The target is IscA, an Fe-S cluster assembly iron-binding protein from Bacillaceae.

Target sequence: MEITNEAKTVLQTLMAENKVDHVRVAYEGMGCCSPQIGLGLSQPEEKDKVENINDIQVAVDERVVEFVQAVKLDIQDNEEGQQQFVMTGLPENNC

Starting minibinder: SKQKEYFKKLQKFFEELKKELGPKAKVTFQPQVQETENSPRYSFLFSVKFKGKDPKEILREELKGEFSEEEIEKIIKKFELFQ

In silico complex, binder last:
Amino acid sequence: MEITNEAKTVLQTLMAENKVDHVRVAYEGMGCCSPQIGLGLSQPEEKDKVENINDIQVAVDERVVEFVQAVKLDIQDNEEGQQQFVMTGLPENNC
Amino acid sequence: SKQKEYFKKLQKFFEELKKELGPKAKVTFQPQVQETENSPRYSFLFSVKFKGKDPKEILREELKGEFSEEEIEKIIKKFELFQ
């Protein structure tokens, strides 16, 4: 998993505002052929794999570790000029 | 798309909630897109913290007038996941 410098800056701001020291990549249930993945500001769960990625402490739910290995987390402006996180590199679905 | 419109509605809801609750609460909402080969999945990162009360019950009451019970259950489940 990679985090761009742009995404890091936004994450650090949100983490400071929310007084948390971890970002969590969570399992949100199953989609058609792959897990649904969420990004949040919370402490690690017991079984999470914790990694430091671009100076961000990231806790990854064990159920999604293999699915996010090639993921790149970035920040981009949407069509309305608002910042949004963008995840690319998720495994292709053959469903 | 319906998914995109739903998340725009969510964004407006959390913006208004932040104004309504004021300094008693901390509300964070950050849109997210997960790009795939065929269709994007829209998601969000949010946090609601409230002094002296259960934020989940406040969220549930505020959502009632604008979202279906199914939508509310999904939002509350996501809230619980990141607590």

All structures and outcomes here are computed predictions, and none has been tested experimentally.

What happens in the first trial, when the binder's Arg41 is changed to His in its second strand?

Result: The variant ranks far worse than the starting design. Arg41 forms a salt bridge with the target's Glu28, hydrogen-bonds to the Ile37 backbone and rests against Gln36. Histidine, shorter and mostly uncharged, reaches only Gln36, so losing the other two links probably explains the drop.

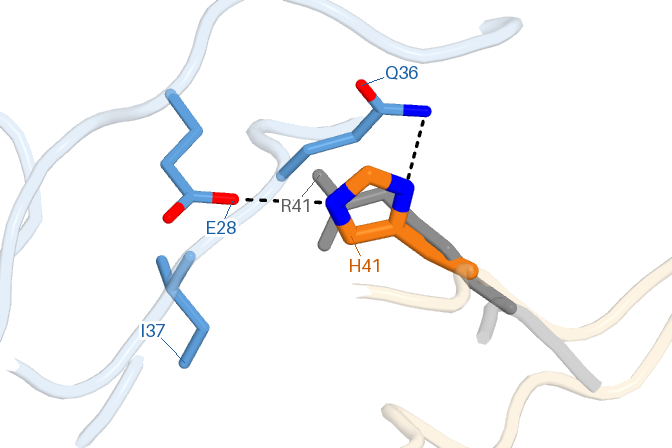
Arg41 to His near the target's Glu28, Gln36 and Ile37, with the old side chain gray, the new one orange and target residues blue. Only one of the repeated predictions is pictured each time, with dashes for its possible hydrogen bonds; the description keeps to bonds found in a majority of the models.

What does Gln32 to Val do in the binder's first strand?

Result: It ranks higher and becomes the best design so far. Glutamine touches the target's Phe85, while valine touches both Phe85 and Met87. A nonpolar side chain that favors strands plausibly suits this greasy patch, even though the binder's Val33 loses contact with the target's Val86.

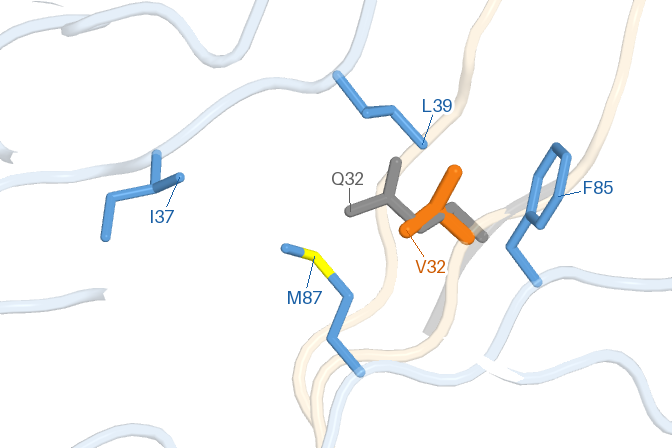
Gln32 to Val, with the target's Ile37, Leu39, Phe85 and Met87.

With Val32 carried forward, how does Gln30 to Phe fare on the same strand?

Result: The ranking is about the same, and the substitution is not kept. Glutamine contacts the target's Leu14 and Phe85 and hydrogen-bonds to the Gln83 backbone. The ring gives up that bond but adds packing against Val10, Ile75, Gln83 and Gln84, perhaps an even trade.

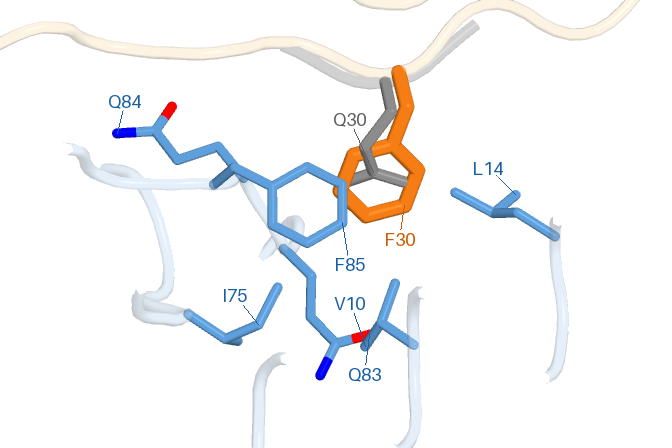
Gln30 to Phe amid the target's Val10, Leu14, Ile75, Gln83, Gln84 and Phe85.

What if two charges in a binder loop are reversed, Glu35 to Lys and Glu37 to Lys?

Result: The variant scores level with the best design so far and is set aside. Position 35 keeps its backbone bond to the target's Met87 and its contact with Thr88, adding Val86. Position 37 lies against the target's Glu92 either way, and lysine forms no salt bridge there despite its complementary charge.

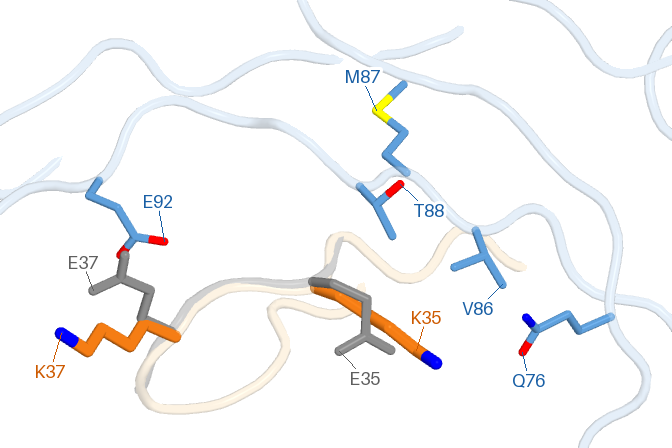
Glu35 to Lys and Glu37 to Lys, with the target's Gln76, Val86, Met87, Thr88 and Glu92.

How does the first strand take Lys26 to Ala together with Gln34 to Met?

Result: The rank hardly moves, so neither is kept. Alanine gives up lysine's contact with the target's Glu17. Methionine preserves glutamine's packing on Met87 and Leu90 and replaces a hydrogen bond to the Ile37 backbone with packing, while the binder's Val32 loses Met87. These changes may be minor or may offset each other.

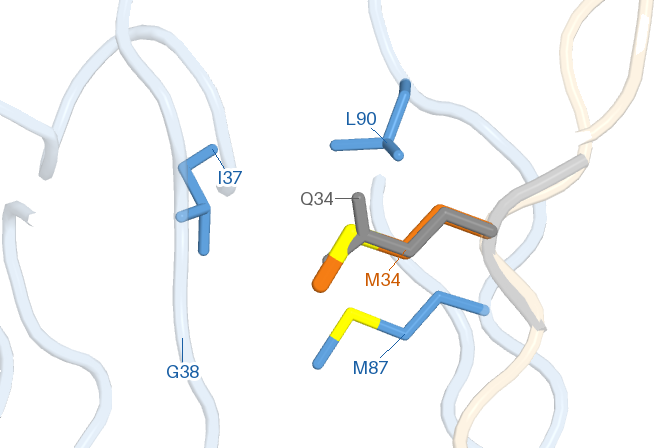
Gln34 to Met, with the target's Ile37, Gly38, Met87 and Leu90.

What comes of Glu15 to Ala in the binder's first helix, paired with Val32 to Glu?

Result: The pair scores far below the best design so far, and no binding arrangement is predicted with confidence. Glu15 only grazes the target's Gln82, whereas Val32 sits against Phe85 and Met87. Placing a charge in that nonpolar patch is the likelier cause, though the substitutions are not tested separately.

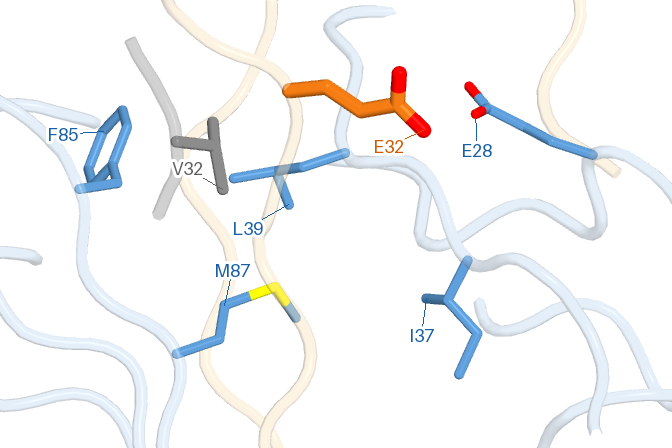
Val32 to Glu, overlaid on the earlier design's pose, with the target's Glu28, Ile37, Leu39, Phe85 and Met87.

Does Gln11 to Tyr, in the first helix, make a difference?

Result: It ranks about the same and is not adopted. Glutamine just brushes the target's Gln82, and the larger tyrosine packs against it. One firmer contact with this polar side chain seems to count for little.

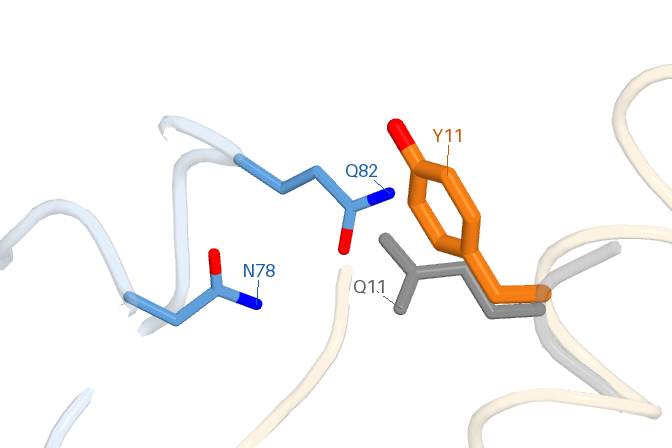
Gln11 to Tyr near the target's Asn78 and Gln82.

What about Gln11 to Arg, combined with Lys78 to Ser in the binder's third helix?

Result: This is expected to reduce affinity greatly. Arg11 improves on glutamine's faint contact, packing against the target's Gln82 and hydrogen-bonding to the Gln83 backbone. Serine, however, is short and neutral, and cannot replace Lys78's salt bridge to Glu28. That loss is the natural suspect, echoing the Arg41 trial, but it is not isolated.

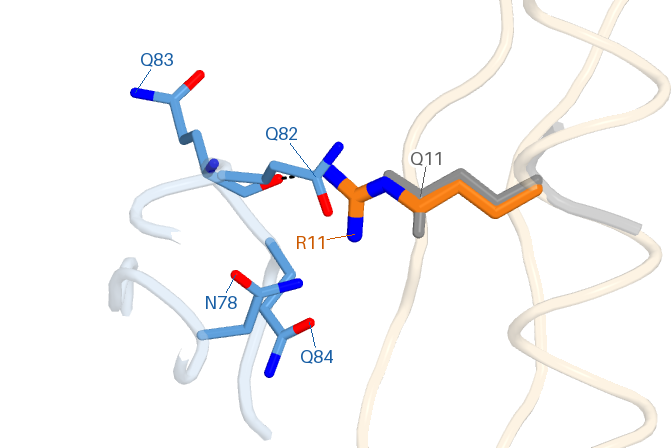
Gln11 to Arg, with the target's Asn78, Gln82, Gln83 and Gln84.

Where does the design land with Glu35 to Gln in the loop and Phe82 to Leu in the third helix?

Result: It ranks far lower. Gln35 keeps glutamate's contacts and adds the target's Val86. Leu82 still covers Gly38, Leu39 and Gly40 but loses Ala26 and Ser42, and the binder's Leu45 and Leu81 lose Gly40 and Ala26, respectively. Glycines leave a flat surface that suits a broad ring, so the leucine is probably the costlier of the two.

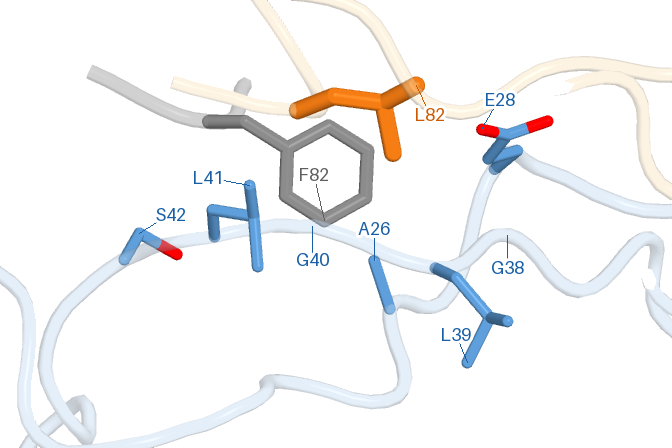
Phe82 to Leu, with the target's Ala26, Glu28, Gly38, Leu39, Gly40, Leu41 and Ser42.

What is the effect of Leu45 to Ser in the second strand?

Result: A large reduction in affinity is expected. Leucine lies across the target's Leu39, Gly40 and Leu41, while serine offers only a hydrogen bond to the Leu39 backbone. The binder's Val32 gains contact with Leu39, but apparently neither gain replaces the lost hydrophobic bulk.

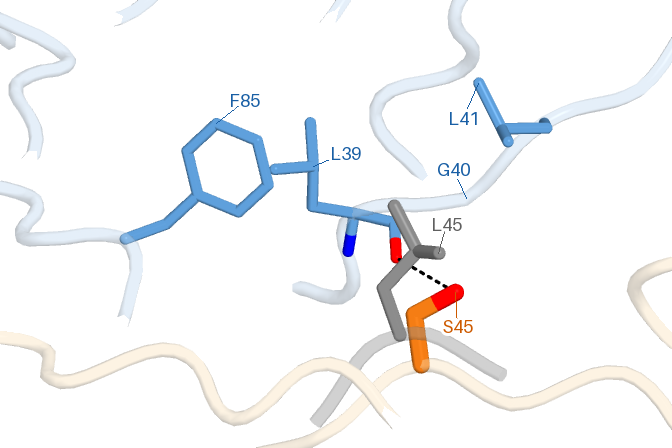
Leu45 to Ser, with the target's Leu39, Gly40, Leu41 and Phe85.

How do Gln11 to Thr in the first helix and Thr28 to Arg in the first strand fare together?

Result: They rank far worse, and the complex cannot be modelled confidently. Gln11 has little contact to lose, whereas Thr28 hydrogen-bonds to the target's Asn18. A long arginine may not fit in threonine's place, but the pairing and the uncertain structure leave the cause open.

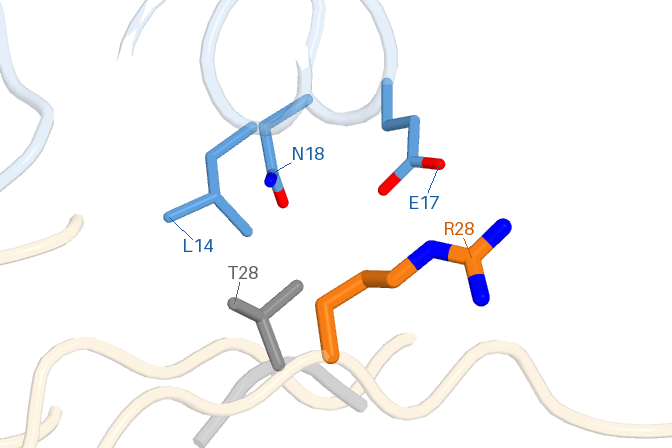
Thr28 to Arg, with the target's Leu14, Glu17 and Asn18.

What happens when Glu35 to Lys is joined by Ser43 to Asn in the second strand?

Result: The variant scores above the best design so far, and both substitutions are carried forward. Ser43 has no lasting target contact, but the longer asparagine hydrogen-bonds to the target's Glu28 and the Ile37 backbone. Lys35 retains glutamate's contacts, adds Val86 and hydrogen-bonds to Gln76. Its earlier pairing brought no gain, which points toward Asn43, but the Gln76 bond is also new and either could contribute.

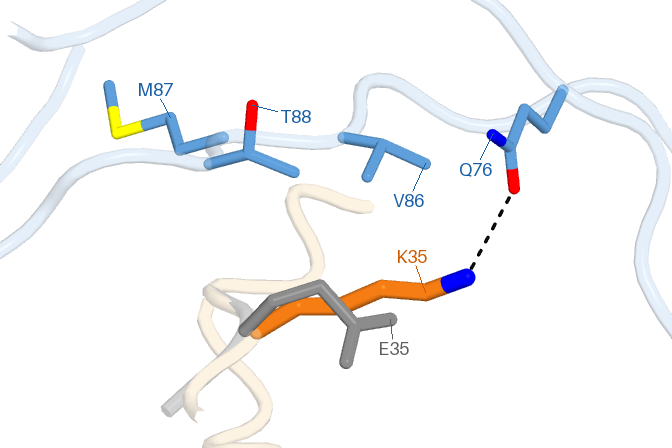
Glu35 to Lys, with the target's Gln76, Val86, Met87 and Thr88.

What do Gln30 to Asp and Pro31 to Ala, neighbors in the first strand, do to this design?

Result: It scores far below its parent. Asp30 keeps the target's Phe85 but loses Leu14 and the bond to the Gln83 backbone. Ala31 preserves proline's backbone bond to Phe85 but no longer touches Gln84. The binder's Phe82 picks up Gly38, yet thinner packing and a charge beside nonpolar residues plausibly outweigh that.

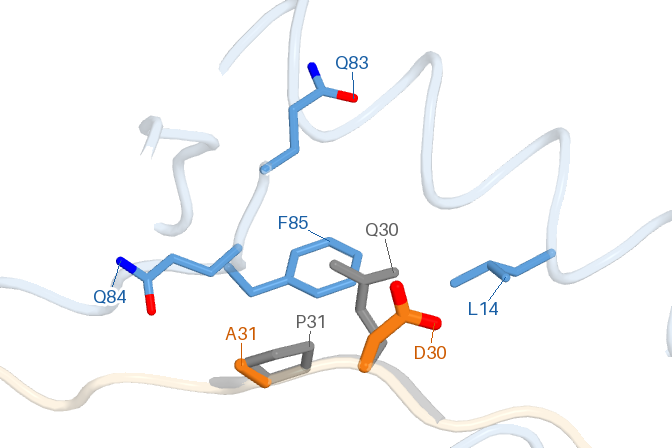
Gln30 to Asp and Pro31 to Ala, with the target's Leu14, Gln83, Gln84 and Phe85.

How do Gln30 to Phe and Glu37 to Lys behave in combination?

Result: The design ranks better, and both are kept. Phe30 again exchanges a hydrogen bond for broad packing, and the binder's Val32 gains the target's Leu39. In the current design, Glu37 hydrogen-bonds through its backbone to the target's Glu92 but also brings two negative charges close. Lysine loses that bond and removes the likely repulsion while staying in contact. Both substitutions appeared in earlier trials without benefit, so their value seems to depend on context.

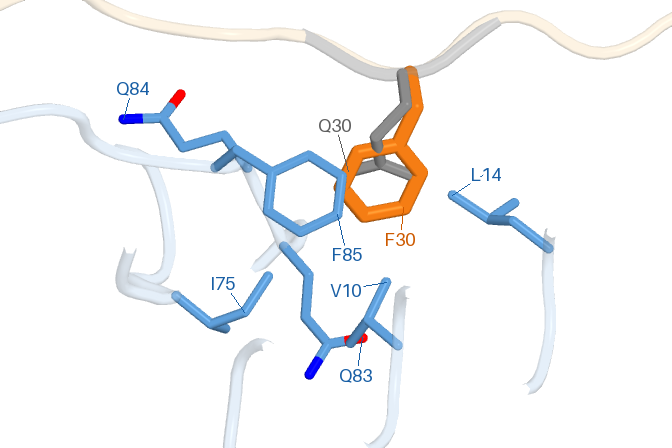
Gln30 to Phe, with the target's Val10, Leu14, Ile75, Gln83, Gln84 and Phe85.

What follows from Thr36 to Arg in the loop, along with Leu45 to Ile?

Result: The rank is essentially unchanged, and the pair is dropped. Thr36 makes no steady contact, and arginine only skims the target's Glu92. Isoleucine keeps Leu39 and Leu41 and trades Gly40 for Phe85. The binder's Val32 loses Leu39 and Lys35 loses its bond to Gln76, with no evident net cost.

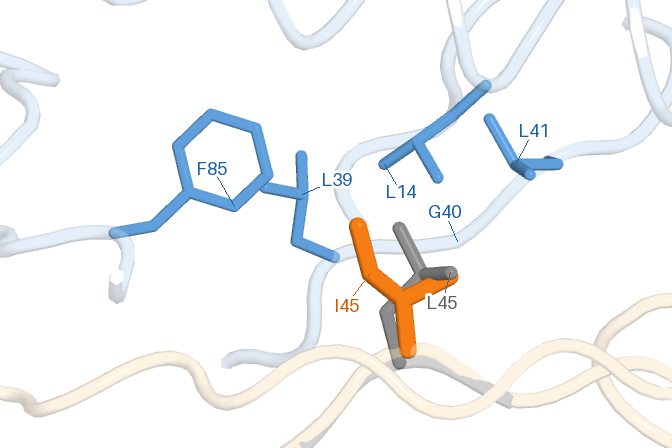
Leu45 to Ile, with the target's Leu14, Leu39, Gly40, Leu41 and Phe85.

And what does Leu45 to Ile do alone?

Result: It scores on a par with the best design so far, so leucine stays. Isoleucine again trades the target's Gly40 for Phe85, and the binder's Val32 loses Leu39. Set beside the serine trial, this suggests that nonpolar bulk matters more here than exact branching.

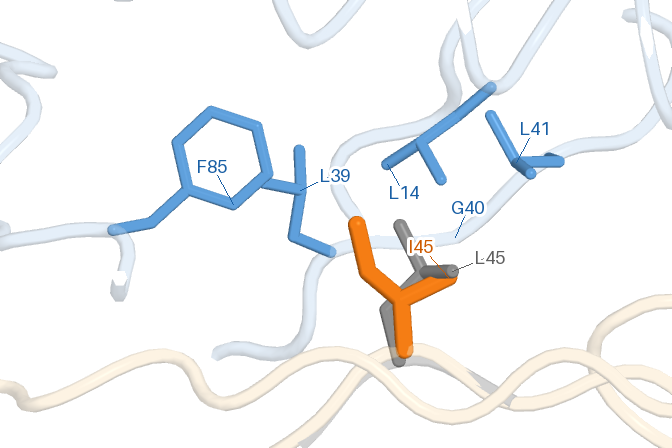
Leu45 to Ile as a single substitution, beside the target's Leu14, Leu39, Gly40, Leu41 and Phe85.

The best design overall ranks far higher than the start and has a confidently predicted interface. It carries Gln30 to Phe, Gln32 to Val, Glu35 to Lys, Glu37 to Lys and Ser43 to Asn.

Final sequence: SKQKEYFKKLQKFFEELKKELGPKAKVTFFPVVQKTKNSPRYNFLFSVKFKGKDPKEILREELKGEFSEEEIEKIIKKFELFQ

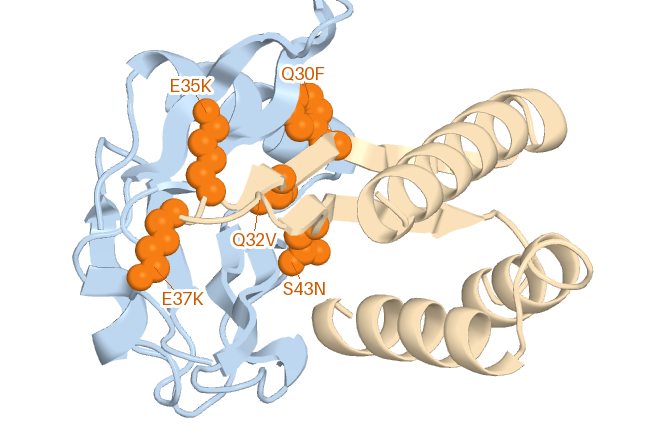
The final complex, with the target pale blue, the binder pale orange and side chains that differ from the start as orange spheres.

For this target, the predictions favor a binder whose positions 31, 33 and 35 make backbone hydrogen bonds to the target's Phe85 and Met87. Around that pairing they favor nonpolar side chains: Val32 against the target's Phe85 and Met87, leucine or isoleucine at 45 against Leu39 and Leu41, and Phe82 over Gly38 to Gly40. Phe30 fits near the target's Leu14 and Ile75, though its gain appears only in combination.

Among polar positions, the favored design meets the target's Glu28 with Lys78 and Asn43, Asn18 with Thr28, Gln76 with Lys35, and Glu92 with Lys37. It also retains Arg41, although that residue's early contacts are absent from the final model. The predictions argue against histidine at 41 and serine at 45. On the less certain evidence of paired substitutions, they also disfavor acids at 30 or 32, arginine at 28, and smaller side chains at 31, 78 or 82.